Engineer: The target is a type II toxin-antitoxin system RelE/ParE family toxin from Coriobacteriales: MDKLYATKKLEEICTDEKKCRRMRPDIAKGIKLRHNALETAYDLDDLTSLDLGGRWHQLHGNRKNQWAGKLTKNYRIIVEPINGSIKVTEIEKTTDKASAIKVISIEDYH

The starting antibody Fv, numbered sequentially along each chain, is: VH: QVQLVQSGAEVKKPGSSVKVSCKASGYSISDYVLHWVRQAPGQGLEWIGWIVPGYDDTEYNEKFKGKATITADESTNTAYMELSSLRSEDTAVYYCARNQTIIPFHYWGQGTLVTVSS VL: DIQMTQSPSTLSASVGDRVTITCRSSQSLSNFFGSNRLEWYQQKPGKAPKLLIYKTSNLQSGVPARFSGSGSGTEFTLTISSLQPDDFATYYCFQAHNNLATFGQGTKVEVK

Computed backbone of the complex, before any changes:
């Protein structure tokens, strides 16, 4: 599954463990866990079914195309599935040959 | 090279408790969800719960809430499951198991027989 | 909670037979993308279970090609195309939707 990142800083935090531990020691263990699952999952179903510690859930409203995974009690990593040129909605789903996940943000849910 | 080695068989009286260990080698327990599963004699598999070692997140089958407590010690790379208020129907083989990322329960411990008898 | 029901509970068969085991879930196992996640395990007496099929139809590495899985929604099937002596065992289906996991009650395949 292809990985995209909303910012260069997100990419660095997700892909460089030493830099993540230095810059964000508070969430580094959670980042490693969630990102290892993202690296090996074929699709979002693999992620939500097998990365149980992530407690992955779909967001609501205008964010219903986004999913949140647990980093700590309060912090979440937000991702968005990209299905080629076809939008994915909660009432309509379309599967494409290529799936990608975009890391959108790290958010404080407190 | 991943191995899960469990503690030995135990014989317990009703009303007592037991703590089963699961020592991991070939990986850090902090990196993967670890599950506990049981199997009573002549019966099927029952999922007990999982733990994410390192930040003590757990989830339990409703049947085992208040009965089972799953913990981990990162410094010894070992997970534990404690059963309280043992009854004869708790007689079973208890397994620890780990997912590989897309493959659930890829690695299993050898099992620990817990016998509860008066 | 999702309940998983296997049929038959016990099956008597001979080497060379085609064996079919069915697993039904109380709720659809279809995900948002239309795929289904259900696993099949084999267990022999005194041994830990061994994964055969993951994600409904994917054969685990090292598992013989005579094993296959299919199904969708609430109904899933494990098939052994030509039963071998090594295949006398108990088989379990499994699911883990919503952070909770459930096994089927098992199907024992025994020598006729």
């Amino acid at each position: 599954m292809d990985k995209l990142y909303a910012t260069k800083k997100l990419e660095e935090i997700c892909t460089d463990e030493k830099k993540c531990r230095r810059m964000r020691p508070d969430i580094a263990k959670g980042i490693k866990l969630r990102h290892n699952a993202l690296e090996t999952a074929y699709d979002l179903d693999d992620l939500t079914s097998l990365d149980l510690g992530g407690r992955w859930h779909q967001l609501h409203g205008n964010r219903k195309n986004q999913w949140a995974g647990k980093l700590t009690k309060n912090y979440r990593i937000i991702v968005e599935p990209i299905n080629g040129s076809i939008k994915v909605t909660e009432i309509e789903k379309t599967t494409d040959k290529a799936s990608a996940i975009k890391v959108i943000s790290i958010e404080d849910y407190h | 090279q991943v191995q899960l080695v469990q503690s030995g068989a135990e014989v317990k009286k009703p009303g007592s408790s037991v703590k089963v260990s699961c020592k991991a080698s070939g990986y850090s327990i902090s990196d993967y969800v670890l599950h506990w599963v049981r199997q009573a004699p002549g019966q099927g598999l029952e999922w007990i719960g999982w733990i994410v070692p390192g930040y003590d997140d757990t989830e339990y089958n409703e049947k085992f809430k208040g009965k089972a407590t799953i913990t981990a010690d990162e410094s010894t790379n070992t997970a534990y499951m404690e059963l309280s208020s043992l009854r004869s129907e708790d007689t079973a083989v208890y397994y620890c198991a780990r997912n590989q990322t897309i493959i659930p329960f890829h690695y299993w411990g050898q099992g620990t027989l817990v016998t509860v008898s008066s | 909670d999702i309940q998983m029901t296997q049929s038959p509970s016990t099956l008597s068969a001979s080497v060379g037979d085609r064996v079919t085991i069915t697993c039904r879930s109380s709720q659809s196992l279809s995900n948002f993308f239309g795929s289904n996640r259900l696993e099949w395990y084999q267990q022999k007496p005194g041994k830990a279970p061994k994964l055969l099929i993951y994600k409904t139809s994917n054969l685990q590495s090292g598992v013989p090609a005579r094993f296959s899985g299919s199904g969708s929604g609430t109904e899933f099937t494990l098939t052994i195309s030509s039963l071998q002596p090594d295949d006398f065992a108990t088989y379990y289906c499994f699911q883990a939707h919503n952070n909770l996991a459930t096994f089927g009650q098992g199907t024992k395949v025994e020598v006729k």

Analyst: The structures are models, so every effect on binding is a prediction rather than a measurement.

Engineer: Heavy Val33 in CDR-H1 grazes target Leu52 and Gly53. Is heavy Val33 to Asp neutral for binding?

Analyst: Yes, it is predicted neutral. Asp hydrogen-bonds to the backbone of both, but sits near target Asp51, where repulsion may cancel the benefit.

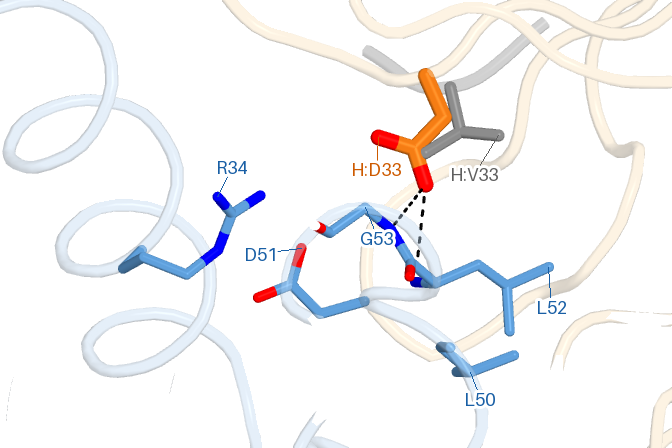
Heavy Val33 to Asp near target Asp51, Leu52 and Gly53, with the old side chain gray, the new orange and the target blue. The close-ups each come from a single predicted structure, whose polar contacts are dashed; some don't hold up in repeat predictions, and the text doesn't count them.

Engineer: Light Asn31 in CDR-L1 packs against and hydrogen-bonds to target Asp45. Does light Asn31 to Gly favour or disfavour complex formation?

Analyst: The models favour it, making this the current lead. Gly hardly contacts Asp45, but the backbones of light Phe32, Phe33 and Gly34 now hydrogen-bond to it. Removing the side chain may let the loop settle around the carboxylate.

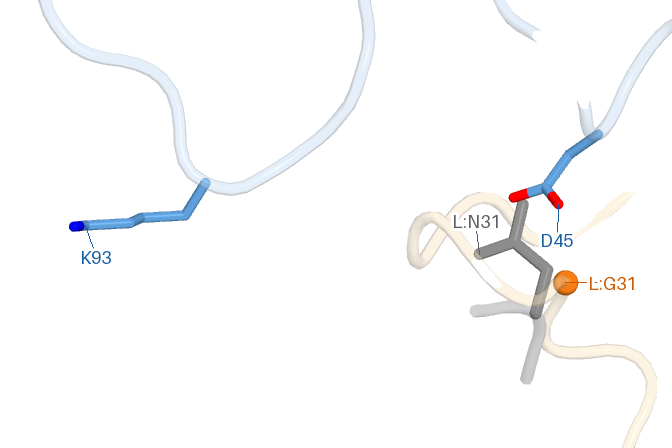
Light Asn31 to Gly, with target Asp45 and Lys93.

Engineer: Light Asn98 in CDR-L3 brushes target Thr48. Does light Asn98 to Gln bind less well than the current lead?

Analyst: No, about as well in the prediction. Gln is just as peripheral, though heavy Ile102 loses its packing against target Asp46.

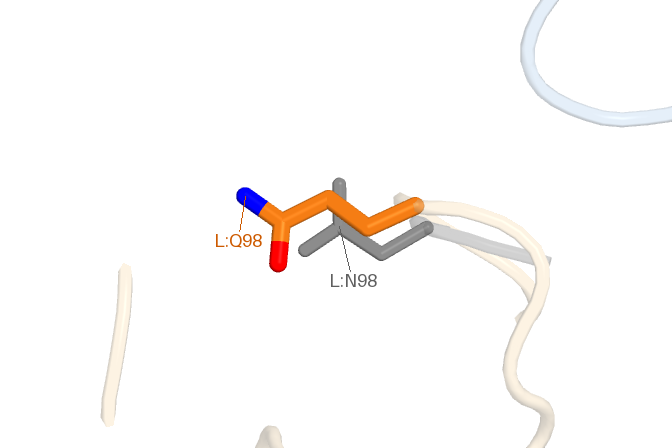
Light Asn98 to Gln, with no target residue close enough to draw.

Engineer: Heavy Ile103 in CDR-H3 only skims target Leu50. Describe the affinity after heavy Ile103 to Pro.

Analyst: Predicted affinity holds steady. Pro makes no lasting contact, and there was probably little to lose.

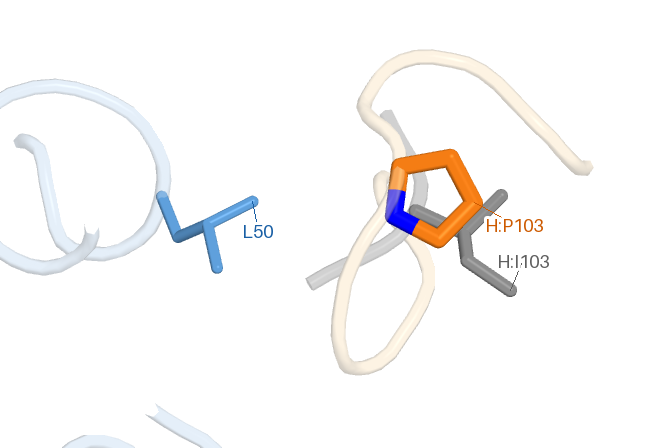
Heavy Ile103 to Pro, with target Leu50.

Engineer: Is heavy Ile103 to Val, at that same marginal contact, neutral?

Analyst: Yes, as modelled. Val falls short of the target, and heavy Ile102 again leaves target Asp46. Heavy Ile103 stays, apparently contributing little.

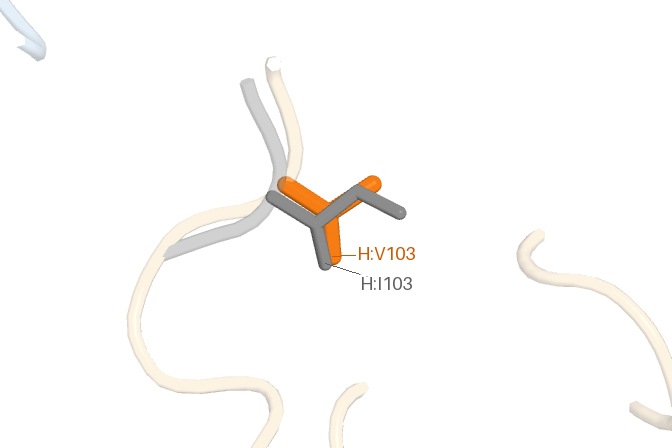
Heavy Ile103 to Val, with no target residue within drawing range.

Engineer: Light Phe32 rests on target Trp67, and its backbone bonds to target Asp45. Is the complex favoured or disfavoured by light Phe32 to Ile?

Analyst: Neither, by prediction. Ile keeps both contacts, so the ring seems dispensable.

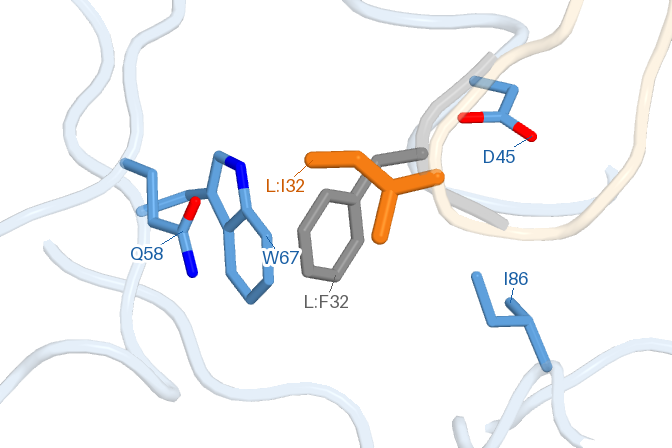
Light Phe32 to Ile, with target Asp45, Trp67 and Ile86.

Engineer: Take heavy Val52 to Lys, Tyr55 to Arg and Ile102 to Ala together. In CDR-H2, Val52 grazes target Leu33 and Gly53, while Tyr55 packs against target Gly30 and Leu33 and hydrogen-bonds to Arg34 and the Leu71 backbone. In CDR-H3, Ile102 contacts target Thr40, Asp46 and Leu50. Does this variant bind less well?

Analyst: Yes, far less well in the prediction, with no reliable binding arrangement. The new positive charges may be repelled by target Arg34, Arg55 and Lys70, and Ala offers less packing, but no single change can be blamed.

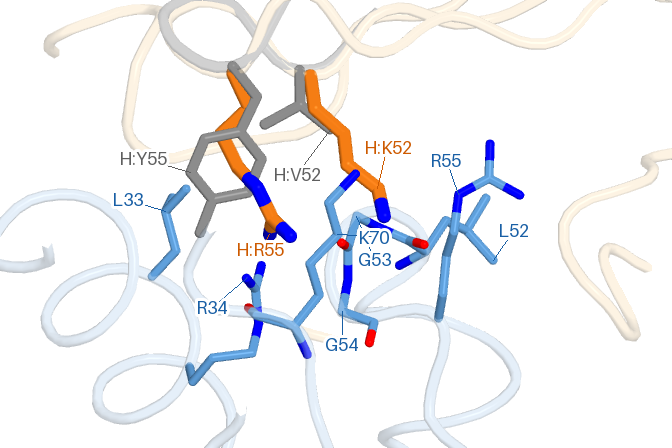
Heavy Tyr55 to Arg and Val52 to Lys, laid onto the earlier pose near target Arg34, Arg55 and Lys70.

Engineer: Heavy Gly54 in CDR-H2 just reaches target Lys29. What does heavy Gly54 to Ala do to affinity?

Analyst: Predicted affinity rises sharply, and this becomes the current lead. Ala packs against Lys29, while heavy Asp31, Val52 and Tyr55 gain packing with target Lys32, Gly53 and Thr72, respectively. The methyl probably fills a gap and steadies the loop.

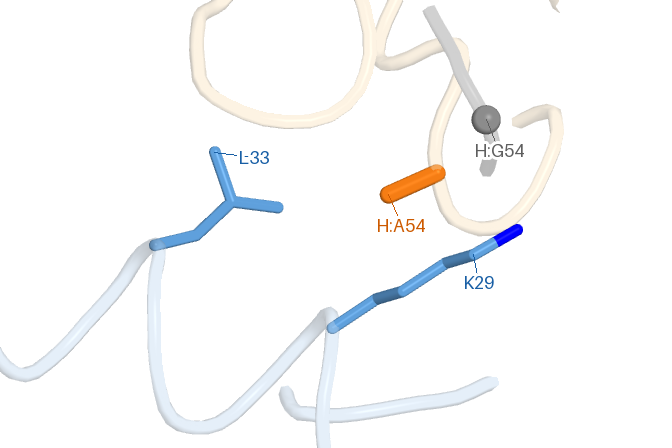
Heavy Gly54 to Ala, with target Lys29 and Leu33.

Engineer: Heavy Ile102 contacts target Thr40 and Asp46. Light Gly31 grazes target Asp45, and the light Gly34 backbone bonds to it. Are heavy Ile102 to Phe, light Gly31 to Asn and light Gly34 to Ala jointly neutral?

Analyst: Yes, predicted neutral. Phe adds target Ala37, Ala41, Leu50 and Asp51, and Asn packs against Asp45. However, Ala loses the backbone bond, and some packing elsewhere disappears. Gains and losses may balance.

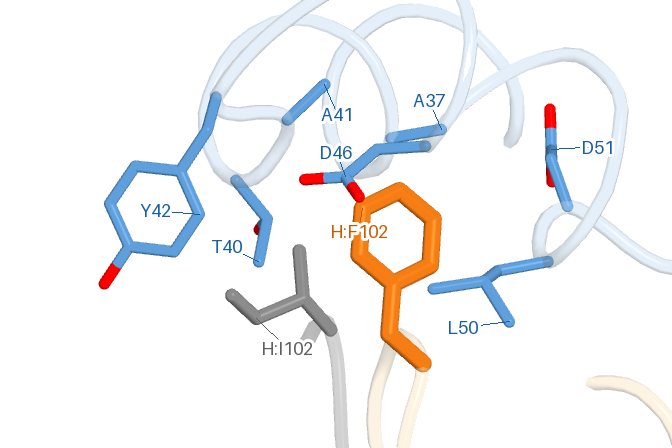
Heavy Ile102 to Phe, with target Ala37, Thr40, Ala41, Asp46, Leu50 and Asp51.

Engineer: Light Phe33 lies against target Leu44, Asp45 and Pro81, with a backbone bond to Asp45. Does light Phe33 to Tyr favour the complex?

Analyst: Modelled formation is unaffected. Tyr keeps those contacts and adds target Trp67, but its hydroxyl gains no hydrogen bond, which may be why.

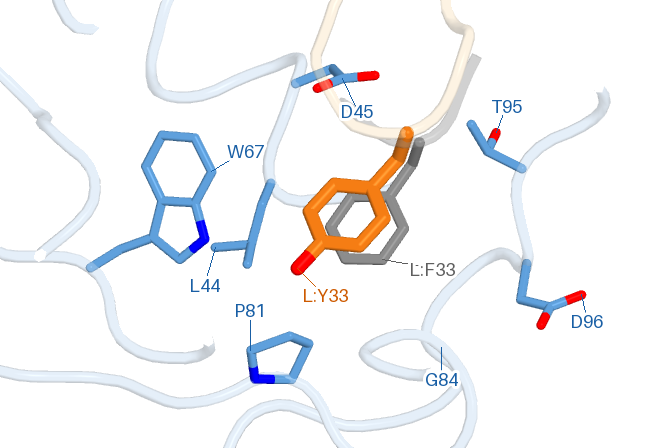
Light Phe33 to Tyr, with target Leu44, Asp45, Trp67 and Pro81.

Engineer: Combine light Phe33 to Tyr with heavy Ile102 to Leu and light Arg37 to Tyr. The first two start from the contacts just described. Arg37, in CDR-L1, salt-bridges target Asp46 and packs against Ser49 and Leu50. Is binding weaker?

Analyst: No, it is predicted stronger, and all three enter the current lead. Heavy Leu102 contacts target Thr40, Ala41, Leu50 and Asp51. Light Tyr33 shifts toward target Asp43, Ile86 and Lys97. Light Tyr37 lies along target Asp45, Asp46, Ser49 and Leu50, hydrogen-bonding to Asp46's side chain and backbone, which may replace the salt bridge. Tyr33 alone was neutral, so the gain probably needs one or both of the others.

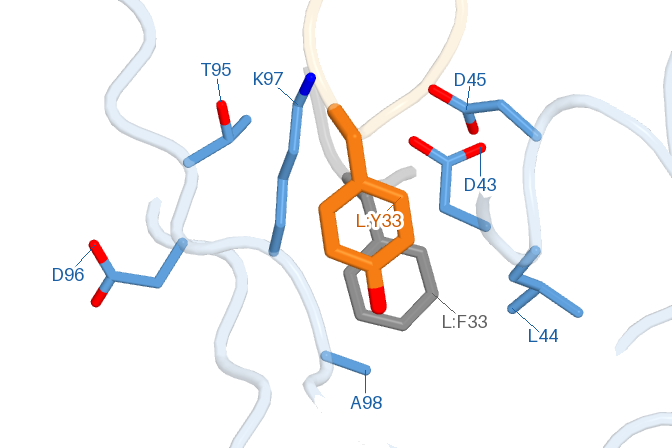
Light Phe33 to Tyr, with target Asp43, Leu44, Asp45 and Lys97.

Engineer: Heavy Tyr55 now packs against target Gly30, Lys70, Leu71 and Thr72, and hydrogen-bonds to Arg34 and the Gly53 backbone. Describe the affinity after heavy Tyr55 to Gln.

Analyst: Predicted affinity falls. Gln keeps both bonds but trades that packing for target Leu33 and Gly53, suggesting the broad ring matters.

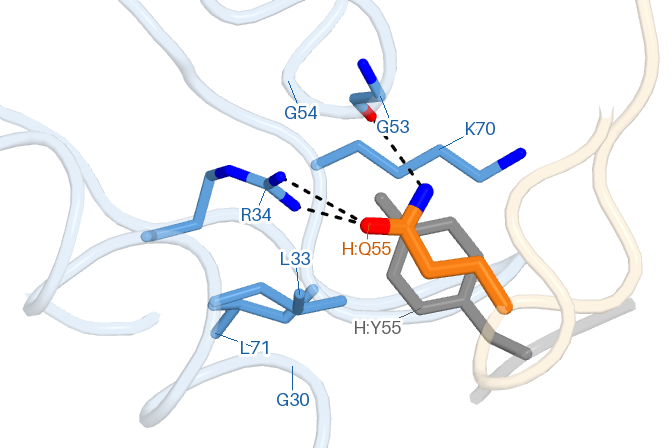
Heavy Tyr55 to Gln, with target Leu33, Arg34, Gly53 and Lys70.

Engineer: Light Gly31 grazes target Asp45. Light Phe32 and Tyr33 bond to it through their backbones and touch target Ile86, with Tyr33 also covering target Asp43, Leu44 and Lys97. Are light Gly31 to Pro, Phe32 to Arg and Tyr33 to Val neutral together?

Analyst: Yes, in the models. Val loses contact, but Pro packs against Asp45 and Arg salt-bridges it, perhaps compensating.

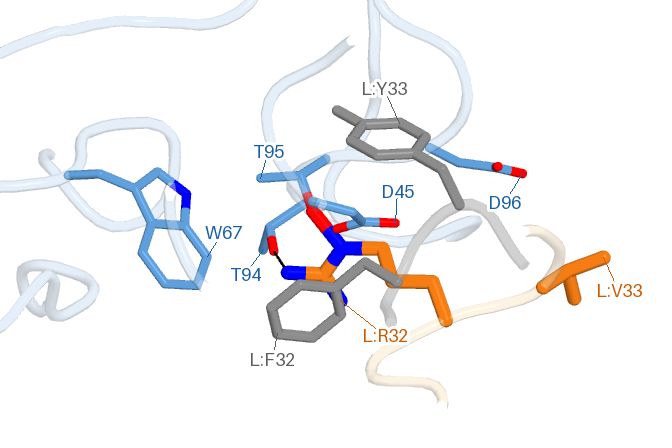
Light Tyr33 to Val and Phe32 to Arg near target Asp45 and Trp67, with the old binder laid onto the new pose.

Engineer: Heavy Tyr55 still has its ring packing and its bonds to target Arg34 and Gly53. Does heavy Tyr55 to Phe favour or disfavour the complex?

Analyst: It is predicted to disfavour it. Phe still packs against target Lys70, Leu71 and Thr72 but loses both bonds. Taken with Gln, this suggests the site needs ring and hydroxyl together.

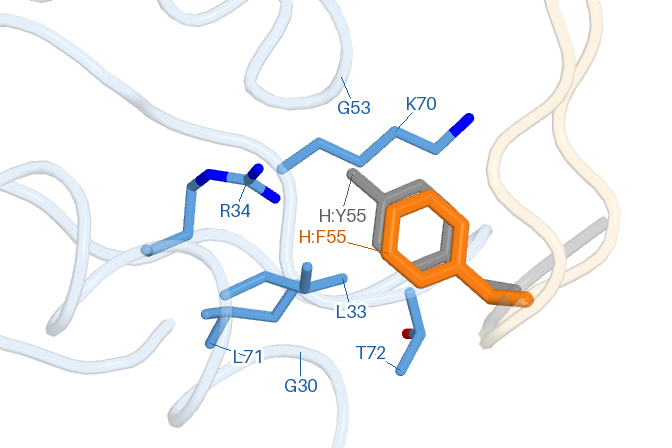
Heavy Tyr55 to Phe, with target Arg34, Gly53, Lys70, Leu71 and Thr72.

Engineer: Heavy Val52 skims target Leu33 and Gly53, light Tyr37 bonds to target Asp46, and light Asn99 in CDR-L3 packs against target Leu52 and Arg55. Do heavy Val52 to Tyr, light Tyr37 to Trp and light Asn99 to Ser weaken binding?

Analyst: Yes, greatly, by prediction. Tyr bonds to target Arg34, but Trp loses the bond to Asp46's backbone, Ser hardly reaches its partners, and heavy Asp31 loses its salt bridge to target Lys32. Added bulk may displace the loops, though the changes cannot be separated.

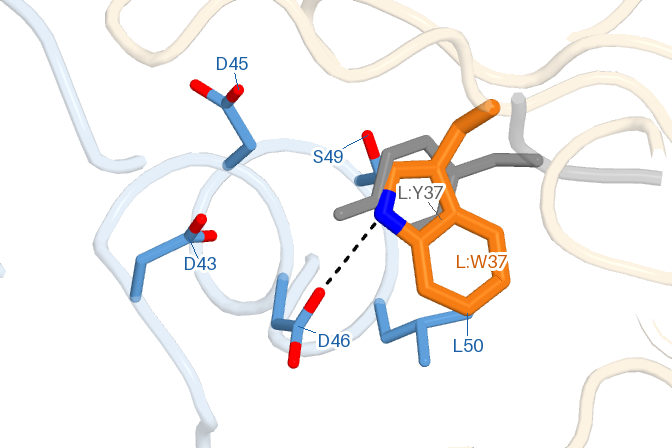
Light Tyr37 to Trp, with target Asp45, Asp46, Ser49 and Leu50.

Engineer: Heavy Val33 now packs against target Leu52. How does affinity respond to heavy Val33 to Leu?

Analyst: Predicted affinity is about unchanged. Leu makes the same contact, so its extra length seems to add nothing.

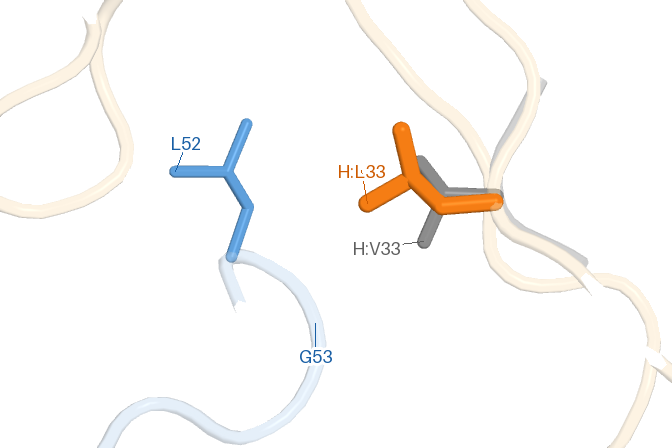
Heavy Val33 to Leu, with target Leu52 and Gly53.

Engineer: Which design is best overall?

Analyst: The one carrying heavy Ala54 and Leu102 with light Gly31, Tyr33 and Tyr37. It has a confidently modelled interface and is predicted to bind far better than the start: VH: QVQLVQSGAEVKKPGSSVKVSCKASGYSISDYVLHWVRQAPGQGLEWIGWIVPAYDDTEYNEKFKGKATITADESTNTAYMELSSLRSEDTAVYYCARNQTLIPFHYWGQGTLVTVSS VL: DIQMTQSPSTLSASVGDRVTITCRSSQSLSGFYGSNYLEWYQQKPGKAPKLLIYKTSNLQSGVPARFSGSGSGTEFTLTISSLQPDDFATYYCFQAHNNLATFGQGTKVEVK

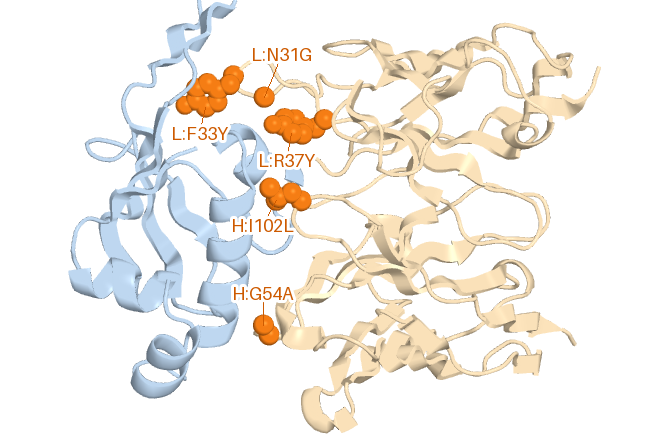
The final complex, with the target pale blue, the binder pale orange and changed side chains as orange spheres.

Engineer: What does this target want from a binder?

Analyst: The predictions favour matching two oppositely charged patches. On the basic one, heavy Asp31, Asp57, Glu59 and Glu74 pair with target Lys29, Lys32, Arg55 and Lys70. Heavy position 54 prefers Ala to Gly, and heavy 55 wants Tyr's ring and hydroxyl.

On the acidic one, light Gly31 suits a loop whose backbone binds target Asp45, while light Tyr37 and Lys55 engage target Asp46. Between the patches, a sizeable hydrophobic residue at heavy 102 covers target Thr40 and Leu50. Heavy 33 and 103 and light 32, 33 and 98 tolerate the changes tried.

Avoid stripping either feature from heavy Tyr55. Be wary too of positive charge or bulk at heavy 52, although that evidence comes only from combined changes.